# Nanobody swaps against YbaZ

The target is the DNA base-flipping protein YbaZ from Ventosimonas gracilis.

Target sequence: MLRDKPLSESQLNERHLRLYAALAQIPPGCVMSYGELAQQAGLGRAARWVGRVLAQLPDDSRLPWHRILRADGRLGLPADSPSARKQCERLRSEGVLVENGRVKGFKQDAP

Starting nanobody, numbered sequentially: EVQLVESGGGVVQPGGSLRLSCVASRITSKDNIMAWYRQTPGNQRDWLATILINSPPAYADSVKGRFTVSRDNAKNTVYLQMNSLRPEDTALYYCRDLLKDYWGQGTLVTVSS

The predicted pose of the binder on its target:
């Protein structure tokens, strides 16, 4: 997740409000992918857009962006970044097992 | 420290209406994304509606068409108009600043004959 300039208020619309509400409802200890969050928010297939919006959250936002993962269960941030460390720390404090930048047990589907 | 104060709860008959208010004592930013939630005993808080100044509100399916959120920025107040109330709407109602994660203390709504 790249650190981008925060969205201004005039850029926020109903899609953002739906996304923020869906994000805010993910409980501690639960995770989902960017695509799943888009679906939960009623936005269809919008994983890339979700990723951009989350990168633009204000620095002081308390929305649980740390609970959002790539579809393969990996953290979406560079492993050595302060944000990736913060994400991992928050997930672990919520009881989520994180090893080598991946949440254990996330979507371990086999066709 | 930021405080949100809900008011307007009370006892109402099924089919009735109430308007809840949420006053922000120290939050003056027009960018605040405000939401309403409710909680029944033993359950998690359920999202109902979200509003920002310059966008259409968003609603949970369970209340769409019955509840309307609005705001008066001059008064730093957000409202929840609740119509066609049902006994299952009985709950403690909270407002929340989504970005800052501030909560009010709640106002009780009881729908009972």
């Amino acid at each position: 997740m790249l650190r981008d300039k925060p969205l201004s208020e005039s850029q926020l619309n109903e899609r953002h409000l739906r996304l923020y509400a869906a994000l805010a409802q993910i409980p501690p200890g639960c995770v989902m992918s960017y695509g799943e969050l888009a679906q939960q928010a009623g936005l269809g297939r919008a994983a890339r857009w979700v990723g951009r919006v989350l990168a633009q959250l204000p620095d002081d936002s308390r929305l649980p962006w740390h609970r959002i993962l790539r579809a393969d269960g990996r953290l979406g941030l560079p492993a050595d970044s302060p944000s990736a460390r913060k994400q991992c720390e928050r997930l672990r404090s919520e009881g989520v097992l994180v090893e080598n930048g991946r949440v254990k047990g996330f979507k371990q589907d086999a066709p | 420290e930021v405080q949100l104060v809900e008011s307007g709860g009370g006892v109402v008959q099924p089919g009735g209406s109430l308007r809840l208010s949420c006053v922000a004592s120290r939050i003056t930013s027009k960018d605040n994304i405000m939401a309403w939630y409710r909680q029944t005993p033993g359950n998690q808080r359920d999202w109902l509606a979200t509003i920002l100044i310059n966008s259409p509100p968003a609603y949970a399916d369970s209340v769409k068409g019955r509840f309307t959120v609005s705001r008066d920025n001059a008064k730093n107040t957000v409202y929840l108009q609740m119509n066609s109330l049902r006994p299952e709407d009985t709950a403690l109602y909270y407002c929340r600043d989504l970005l800052k994660d501030y909560w009010g203390q709640g106002t009780l709504v009881t729908v009972s004959s």

All structures and outcomes here are computed, not measured, with each swap's effect inferred from how a model rates the predicted interface.

## Trial 1: leucine in place of Lys100

How does this swap in the nanobody's CDR3 fare?

Result: It is predicted to be very harmful. Lysine forms a salt bridge with target Asp60, which leucine cannot. The model no longer places the nanobody reliably, so the starting pose may depend on that pairing.

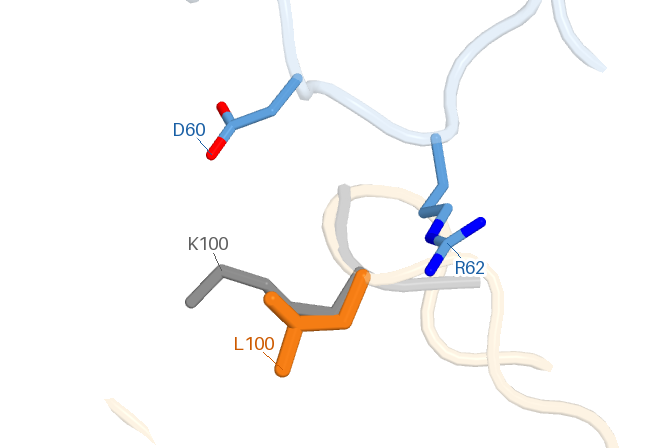
Leucine (orange) in place of Lys100 (gray), with target Asp60 and Arg62 (blue). The close-ups each come from a single predicted structure, whose polar contacts are dashed; the text goes by what most predictions agree on, which may be fewer bonds.

## Trial 2: arginine in place of Thr50

What does this CDR2 swap do?

Result: The modelled interaction gets much weaker. Threonine rests against target Leu17, where a long, charged side chain probably fits poorly. The variant's pose is uncertain.

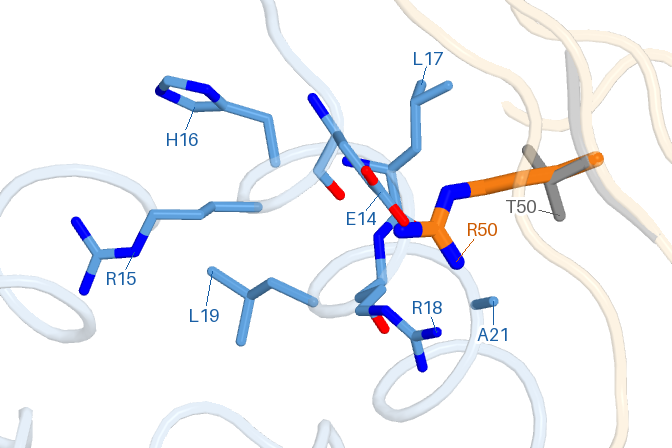
Arginine in place of Thr50, overlaid on the earlier pose, with target Leu17 and Ala21.

## Trial 3: methionine in place of Ile33

How does CDR1 respond?

Result: The variant scores far below the running best, with no dependable pose. Isoleucine nestles against target Leu17 and Tyr20. Methionine is also hydrophobic, so the branched shape may matter.

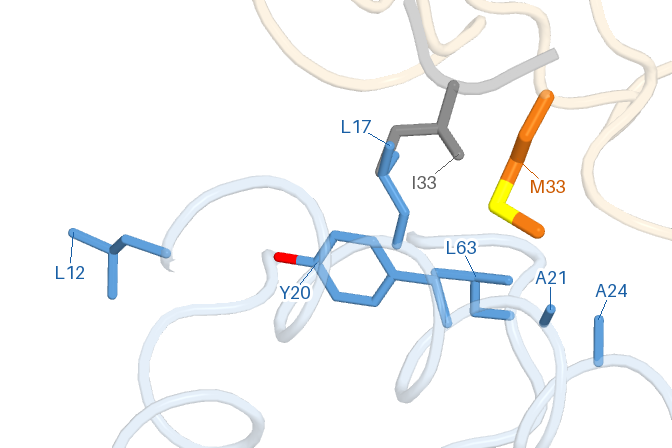
Methionine in place of Ile33, with target Leu17 and Tyr20.

## Trial 4: valine in place of Ile33, asparagine in place of Leu99

What follows from changing CDR1 and CDR3 together?

Result: Binding is predicted to be weaker, and the pose is unresolved. Valine shortens the side chain facing target Leu17 and Tyr20. Leu99 touches target Leu63 and makes a backbone-to-backbone hydrogen bond with target Arg62; asparagine offers less hydrophobic surface. Either swap could be responsible.

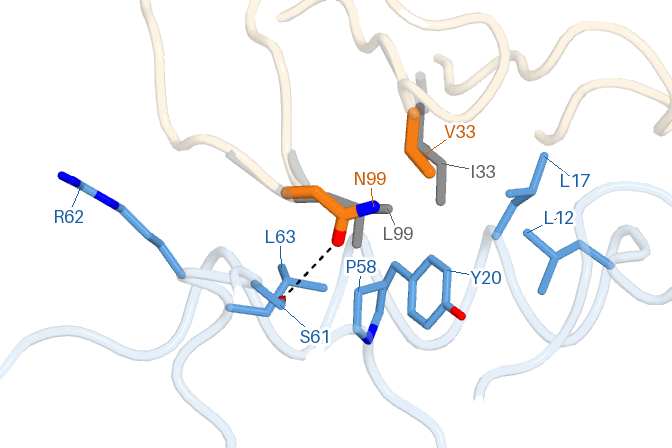
Valine at 33 and asparagine at 99, with target Leu17, Tyr20, Arg62 and Leu63.

## Trial 5: aspartate in place of Arg96

What does reversing this CDR3 charge do?

Result: It is predicted to be very harmful, leaving the docking uncertain. Arginine only grazes target Ala24, so the contacts do not explain the loss.

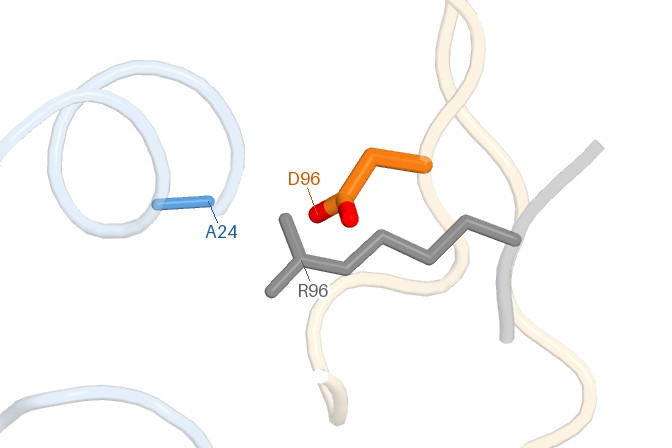
Aspartate in place of Arg96, with target Ala24.

## Trial 6: glutamate in place of Leu52

How does an acid fare here in CDR2?

Result: The modelled interaction gets weaker, with no reliable pose. Leucine lies against target Leu12 and Leu17. A negative charge probably suits neither them nor the target's nearby Glu9.

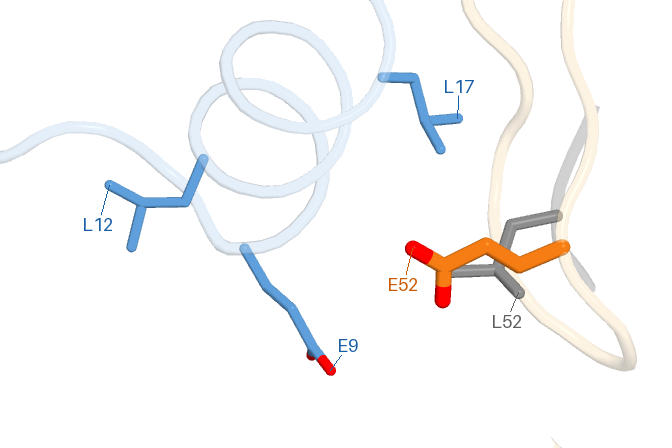
Glutamate in place of Leu52, with target Glu9, Leu12 and Leu17.

## Trial 7: glycine in place of Leu98

What happens without this CDR3 side chain?

Result: The nanobody is predicted to bind much more weakly, and its placement is doubtful. Glycine gives up leucine's contact with target Tyr20 and may also loosen the loop.

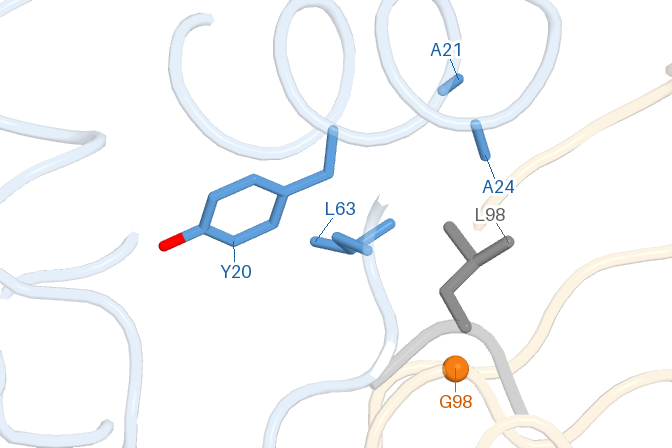
Glycine in place of Leu98, overlaid on the earlier pose, with target Tyr20 and Ala24.

## Trial 8: valine in place of Ile33, phenylalanine in place of Leu98

How does this CDR1 and CDR3 pair compare?

Result: It scores far below the running best, without a settled pose. Both original residues meet target Tyr20. Shrinking one and enlarging the other may spoil that fit, though their effects cannot be separated.

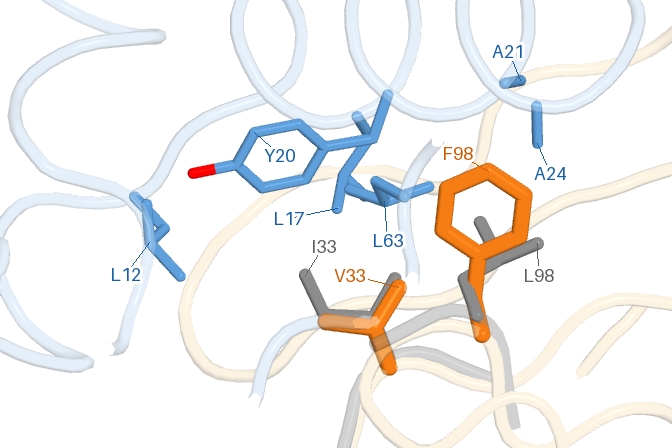
Valine at 33 and phenylalanine at 98, overlaid on the earlier pose, with target Leu17 and Tyr20.

## Trial 9: valine in place of Ala58

What does a larger CDR2 residue do here?

Result: The swap is predicted to be harmless, scoring about level. Valine keeps alanine's contact with target Leu17 and adds Glu14 and Arg18, while nanobody Ser55 gains a hydrogen bond to the target's Leu12 backbone. The extra contacts bring no clear gain, so the starting design remains the running best.

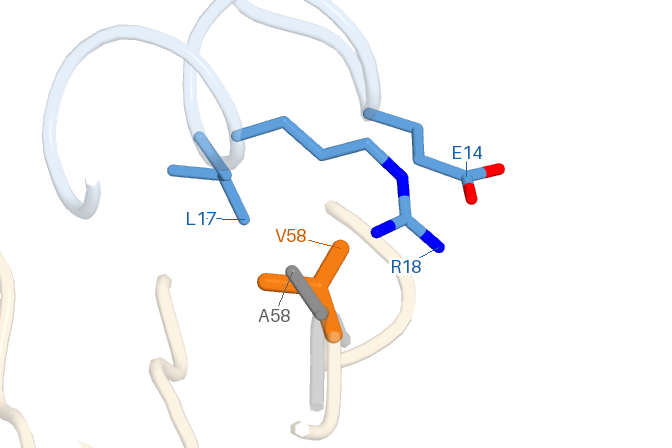
Valine in place of Ala58, with target Glu14, Leu17 and Arg18.

## Trial 10: phenylalanine in place of Ile33

How does a ring fare at this CDR1 position?

Result: The modelled interaction gets much weaker, and the pose is unclear. As with methionine, hydrophobicity seems insufficient without isoleucine's fit against target Leu17 and Tyr20.

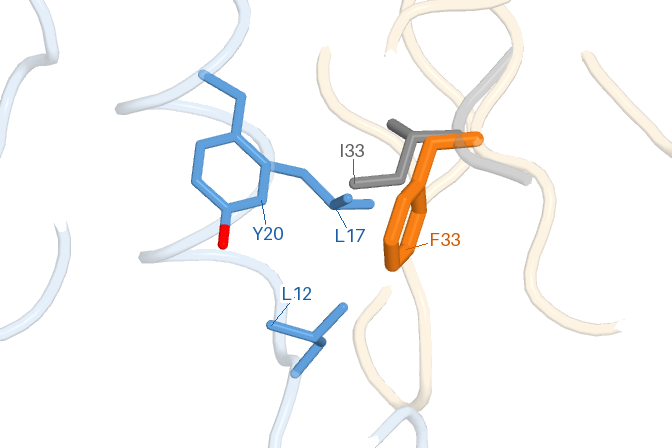
Phenylalanine in place of Ile33, overlaid on the earlier pose, with target Leu17 and Tyr20.

## Trial 11: glutamate in place of Ala58, methionine in place of Leu99

What do these CDR2 and CDR3 swaps do?

Result: Together they are predicted to be very harmful, with no trustworthy pose. Glutamate puts charge where alanine meets target Leu17, and methionine reshapes the side chain facing target Leu63. Neither is tested alone.

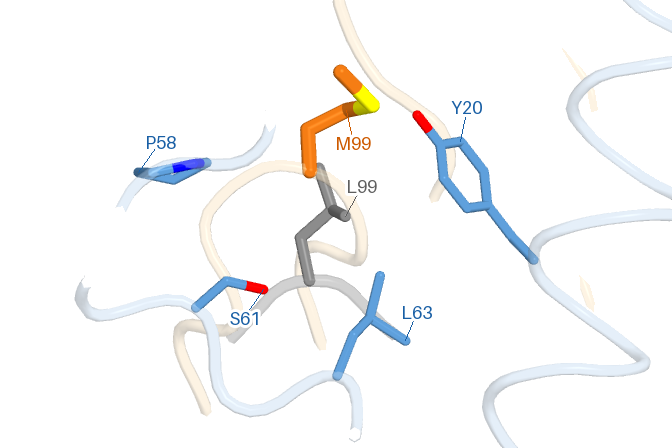
Methionine in place of Leu99, with target Tyr20 and Leu63.

## Trial 12: methionine in place of Tyr59, phenylalanine in place of Leu98

How does this CDR2 and CDR3 combination compare?

Result: Predicted binding is much weaker, and the docking is unsettled. Tyr59 only brushes target Arg18, whereas Leu98 sits against target Tyr20. Phenylalanine may crowd that spot, but it again comes with another swap.

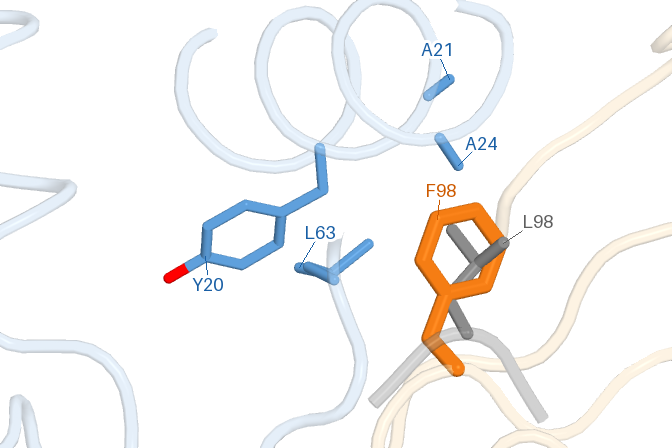
Phenylalanine in place of Leu98, overlaid on the earlier pose, with target Tyr20 and Ala24.

## Trial 13: phenylalanine in place of Ile51, tryptophan in place of Ser55

How does CDR2 respond to two aromatics?

Result: The variant scores far below the running best and cannot be placed reliably. Ile51 hardly reaches target Leu17, and Ser55 touches target Asn13. Either ring might crowd the interface or distort the loop.

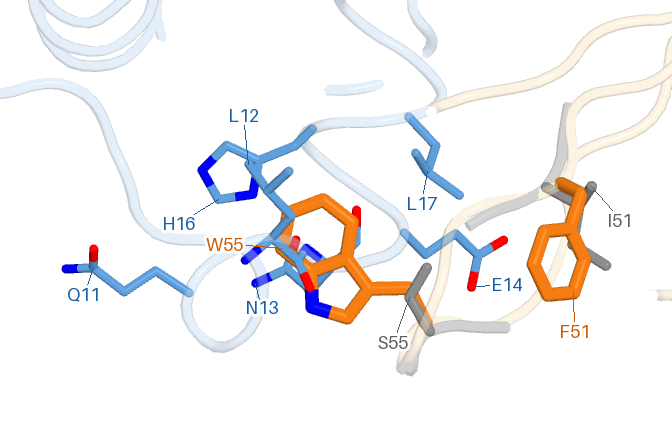
Phenylalanine at 51 and tryptophan at 55, overlaid on the earlier pose, with target Asn13 and Leu17.

## Trial 14: serine in place of Leu52, arginine in place of Ile53

What do these neighbouring CDR2 swaps do?

Result: The nanobody is predicted to bind much more tightly, and both swaps enter the running best. Position 52 trades contact with target Leu12 and Leu17 for a hydrogen bond to target Glu9. Ile53 has no consistent target contact, but Arg53 lies against Glu9 and hydrogen-bonds to it through the backbone, as does nanobody Asn54. Engaging this acid probably explains the gain, though neither swap can be credited alone.

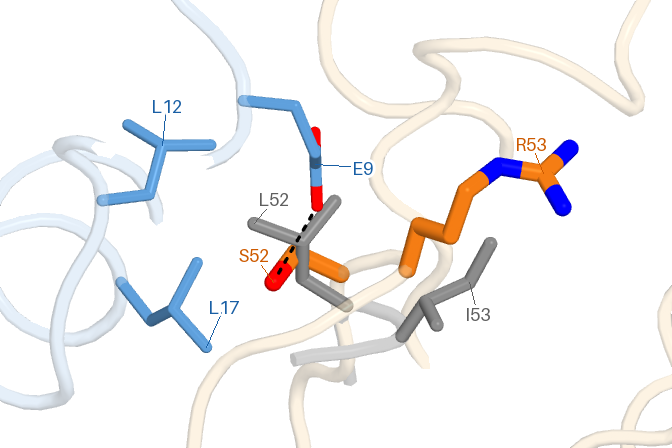
Serine at 52 and arginine at 53, with target Glu9, Leu12 and Leu17.

## Trial 15: leucine in place of Lys100

How does this CDR3 swap fare in the updated design?

Result: It is now predicted to be harmless, scoring about level, and is not kept. Leucine touches target Asp60 without the salt bridge. Nanobody Asp31 gains contact with target Pro58, while Asn54 loses target Glu9. The revised CDR2 may make the bridge dispensable.

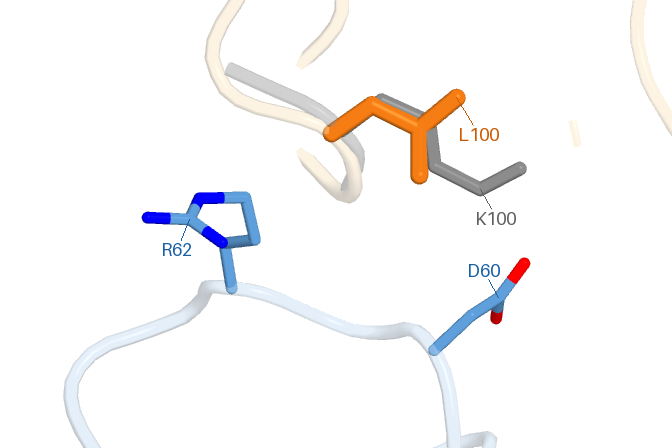
Leucine in place of Lys100, with target Asp60 and Arg62.

## Trial 16: asparagine in place of Thr50, isoleucine in place of Arg96

What follows from this CDR2 and CDR3 pair?

Result: The modelled interaction gets much weaker. Asparagine keeps threonine's contact with target Leu17 and adds a hydrogen bond to its backbone, while position 96 loses its faint touch on target Ala24. Other contacts appear, including nanobody Leu98 with target Leu63, so the contacts leave the drop unexplained.

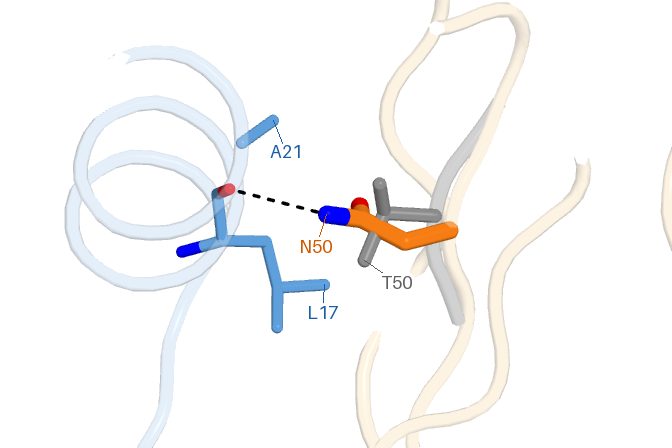
Asparagine in place of Thr50, with target Leu17 and Ala21.

## Trial 17: tyrosine in place of Ser52, asparagine in place of Pro56

How do these CDR2 swaps compare?

Result: The pair is predicted to be very harmful. Tyrosine touches target Glu9, Leu12 and Leu17 but lacks serine's hydrogen bond; position 56 stays marginal. Nanobody Arg53 loses its hydrogen bond to Glu9, and Ile33 loses Leu17. The ring may displace its neighbours, or removing proline may relax the loop.

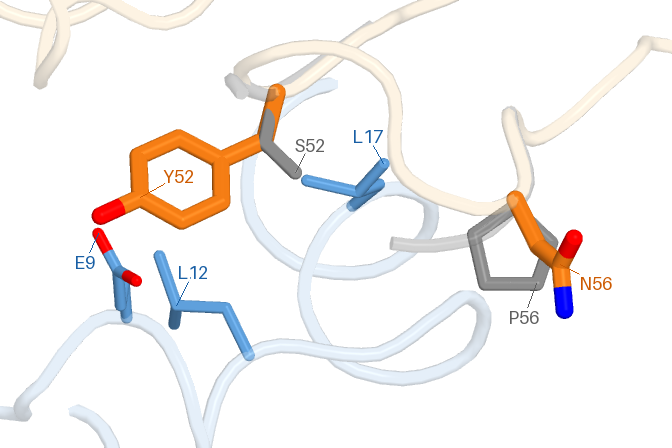
Tyrosine at 52 and asparagine at 56, with target Glu9, Leu12 and Leu17.

## Trial 18: isoleucine in place of Asp31

What does this CDR1 swap do?

Result: It is predicted to be helpful and joins the running best. Aspartate sits near the like-charged target Glu9; isoleucine removes that probable repulsion and rests against Ser8 and Glu9. Nanobody Asn32 gains a backbone hydrogen bond to Glu9, and Leu98 reaches target Ala24, although Ser52 and Asn54 lose their bonds to Glu9.

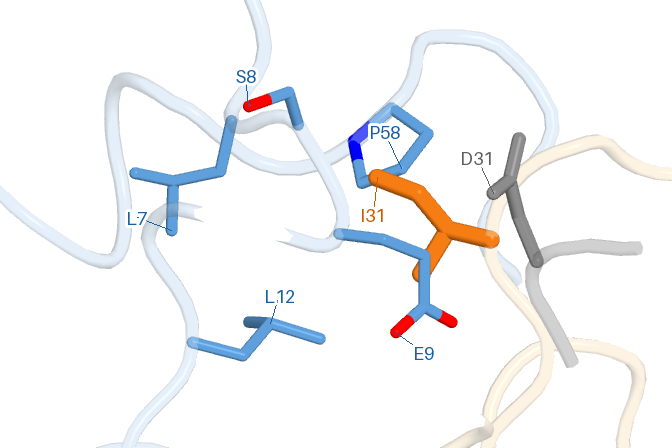
Isoleucine in place of Asp31, with target Ser8 and Glu9.

## Trial 19: tryptophan in place of Leu98

How does this larger CDR3 residue fare?

Result: It scores far below the running best. Tryptophan keeps target Tyr20 but trades Ala24 for Ala21 and Leu63, and nanobody Ser52 and Ser55 gain hydrogen bonds. These contacts do not explain the loss, though leucine's size may simply fit better.

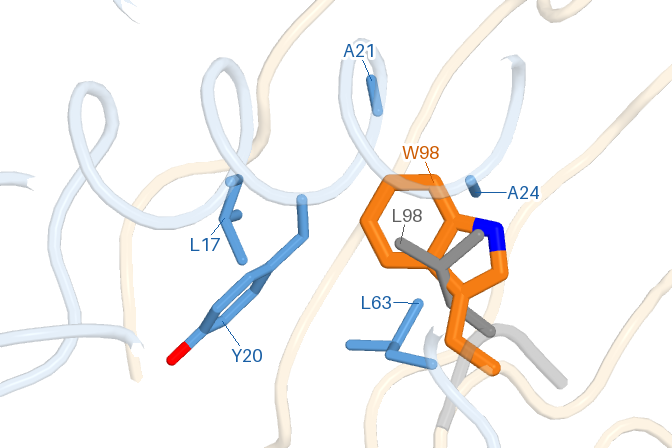
Tryptophan in place of Leu98, with target Tyr20, Ala21, Ala24 and Leu63.

## The overall best

The design from trial 18, carrying Ile31, Ser52 and Arg53, scores far above the start and has a confidently predicted interface.

Final sequence: EVQLVESGGGVVQPGGSLRLSCVASRITSKINIMAWYRQTPGNQRDWLATISRNSPPAYADSVKGRFTVSRDNAKNTVYLQMNSLRPEDTALYYCRDLLKDYWGQGTLVTVSS

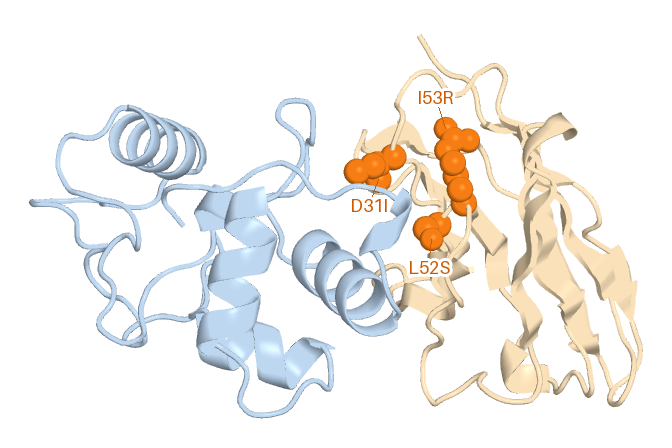
The final complex, with the target pale blue, the nanobody pale orange and the changed side chains as orange spheres.

## What YbaZ wants from a binder

The predictions favor engaging target Glu9, with backbone hydrogen bonds at nanobody positions 32 and 53, uncharged isoleucine at 31, and serine paired with arginine at 52 and 53.

On the target's helical patch of Leu17, Tyr20, Ala21 and Ala24, they favor closely fitting side chains: nanobody Ile33 and Leu98, with Thr50 and alanine or valine at 58. Framework Trp47 covers Ala21. Nanobody Leu99 holds the target loop at Arg62 and Leu63, and Lys100 pairs with target Asp60, a bridge that matters in the starting design but appears optional after the CDR2 swaps.

The predictions disfavor acids at 31, 52 and 96, arginine at 50, methionine or phenylalanine at 33, and glycine or tryptophan at 98. Extra contacts alone do not ensure tighter predicted binding.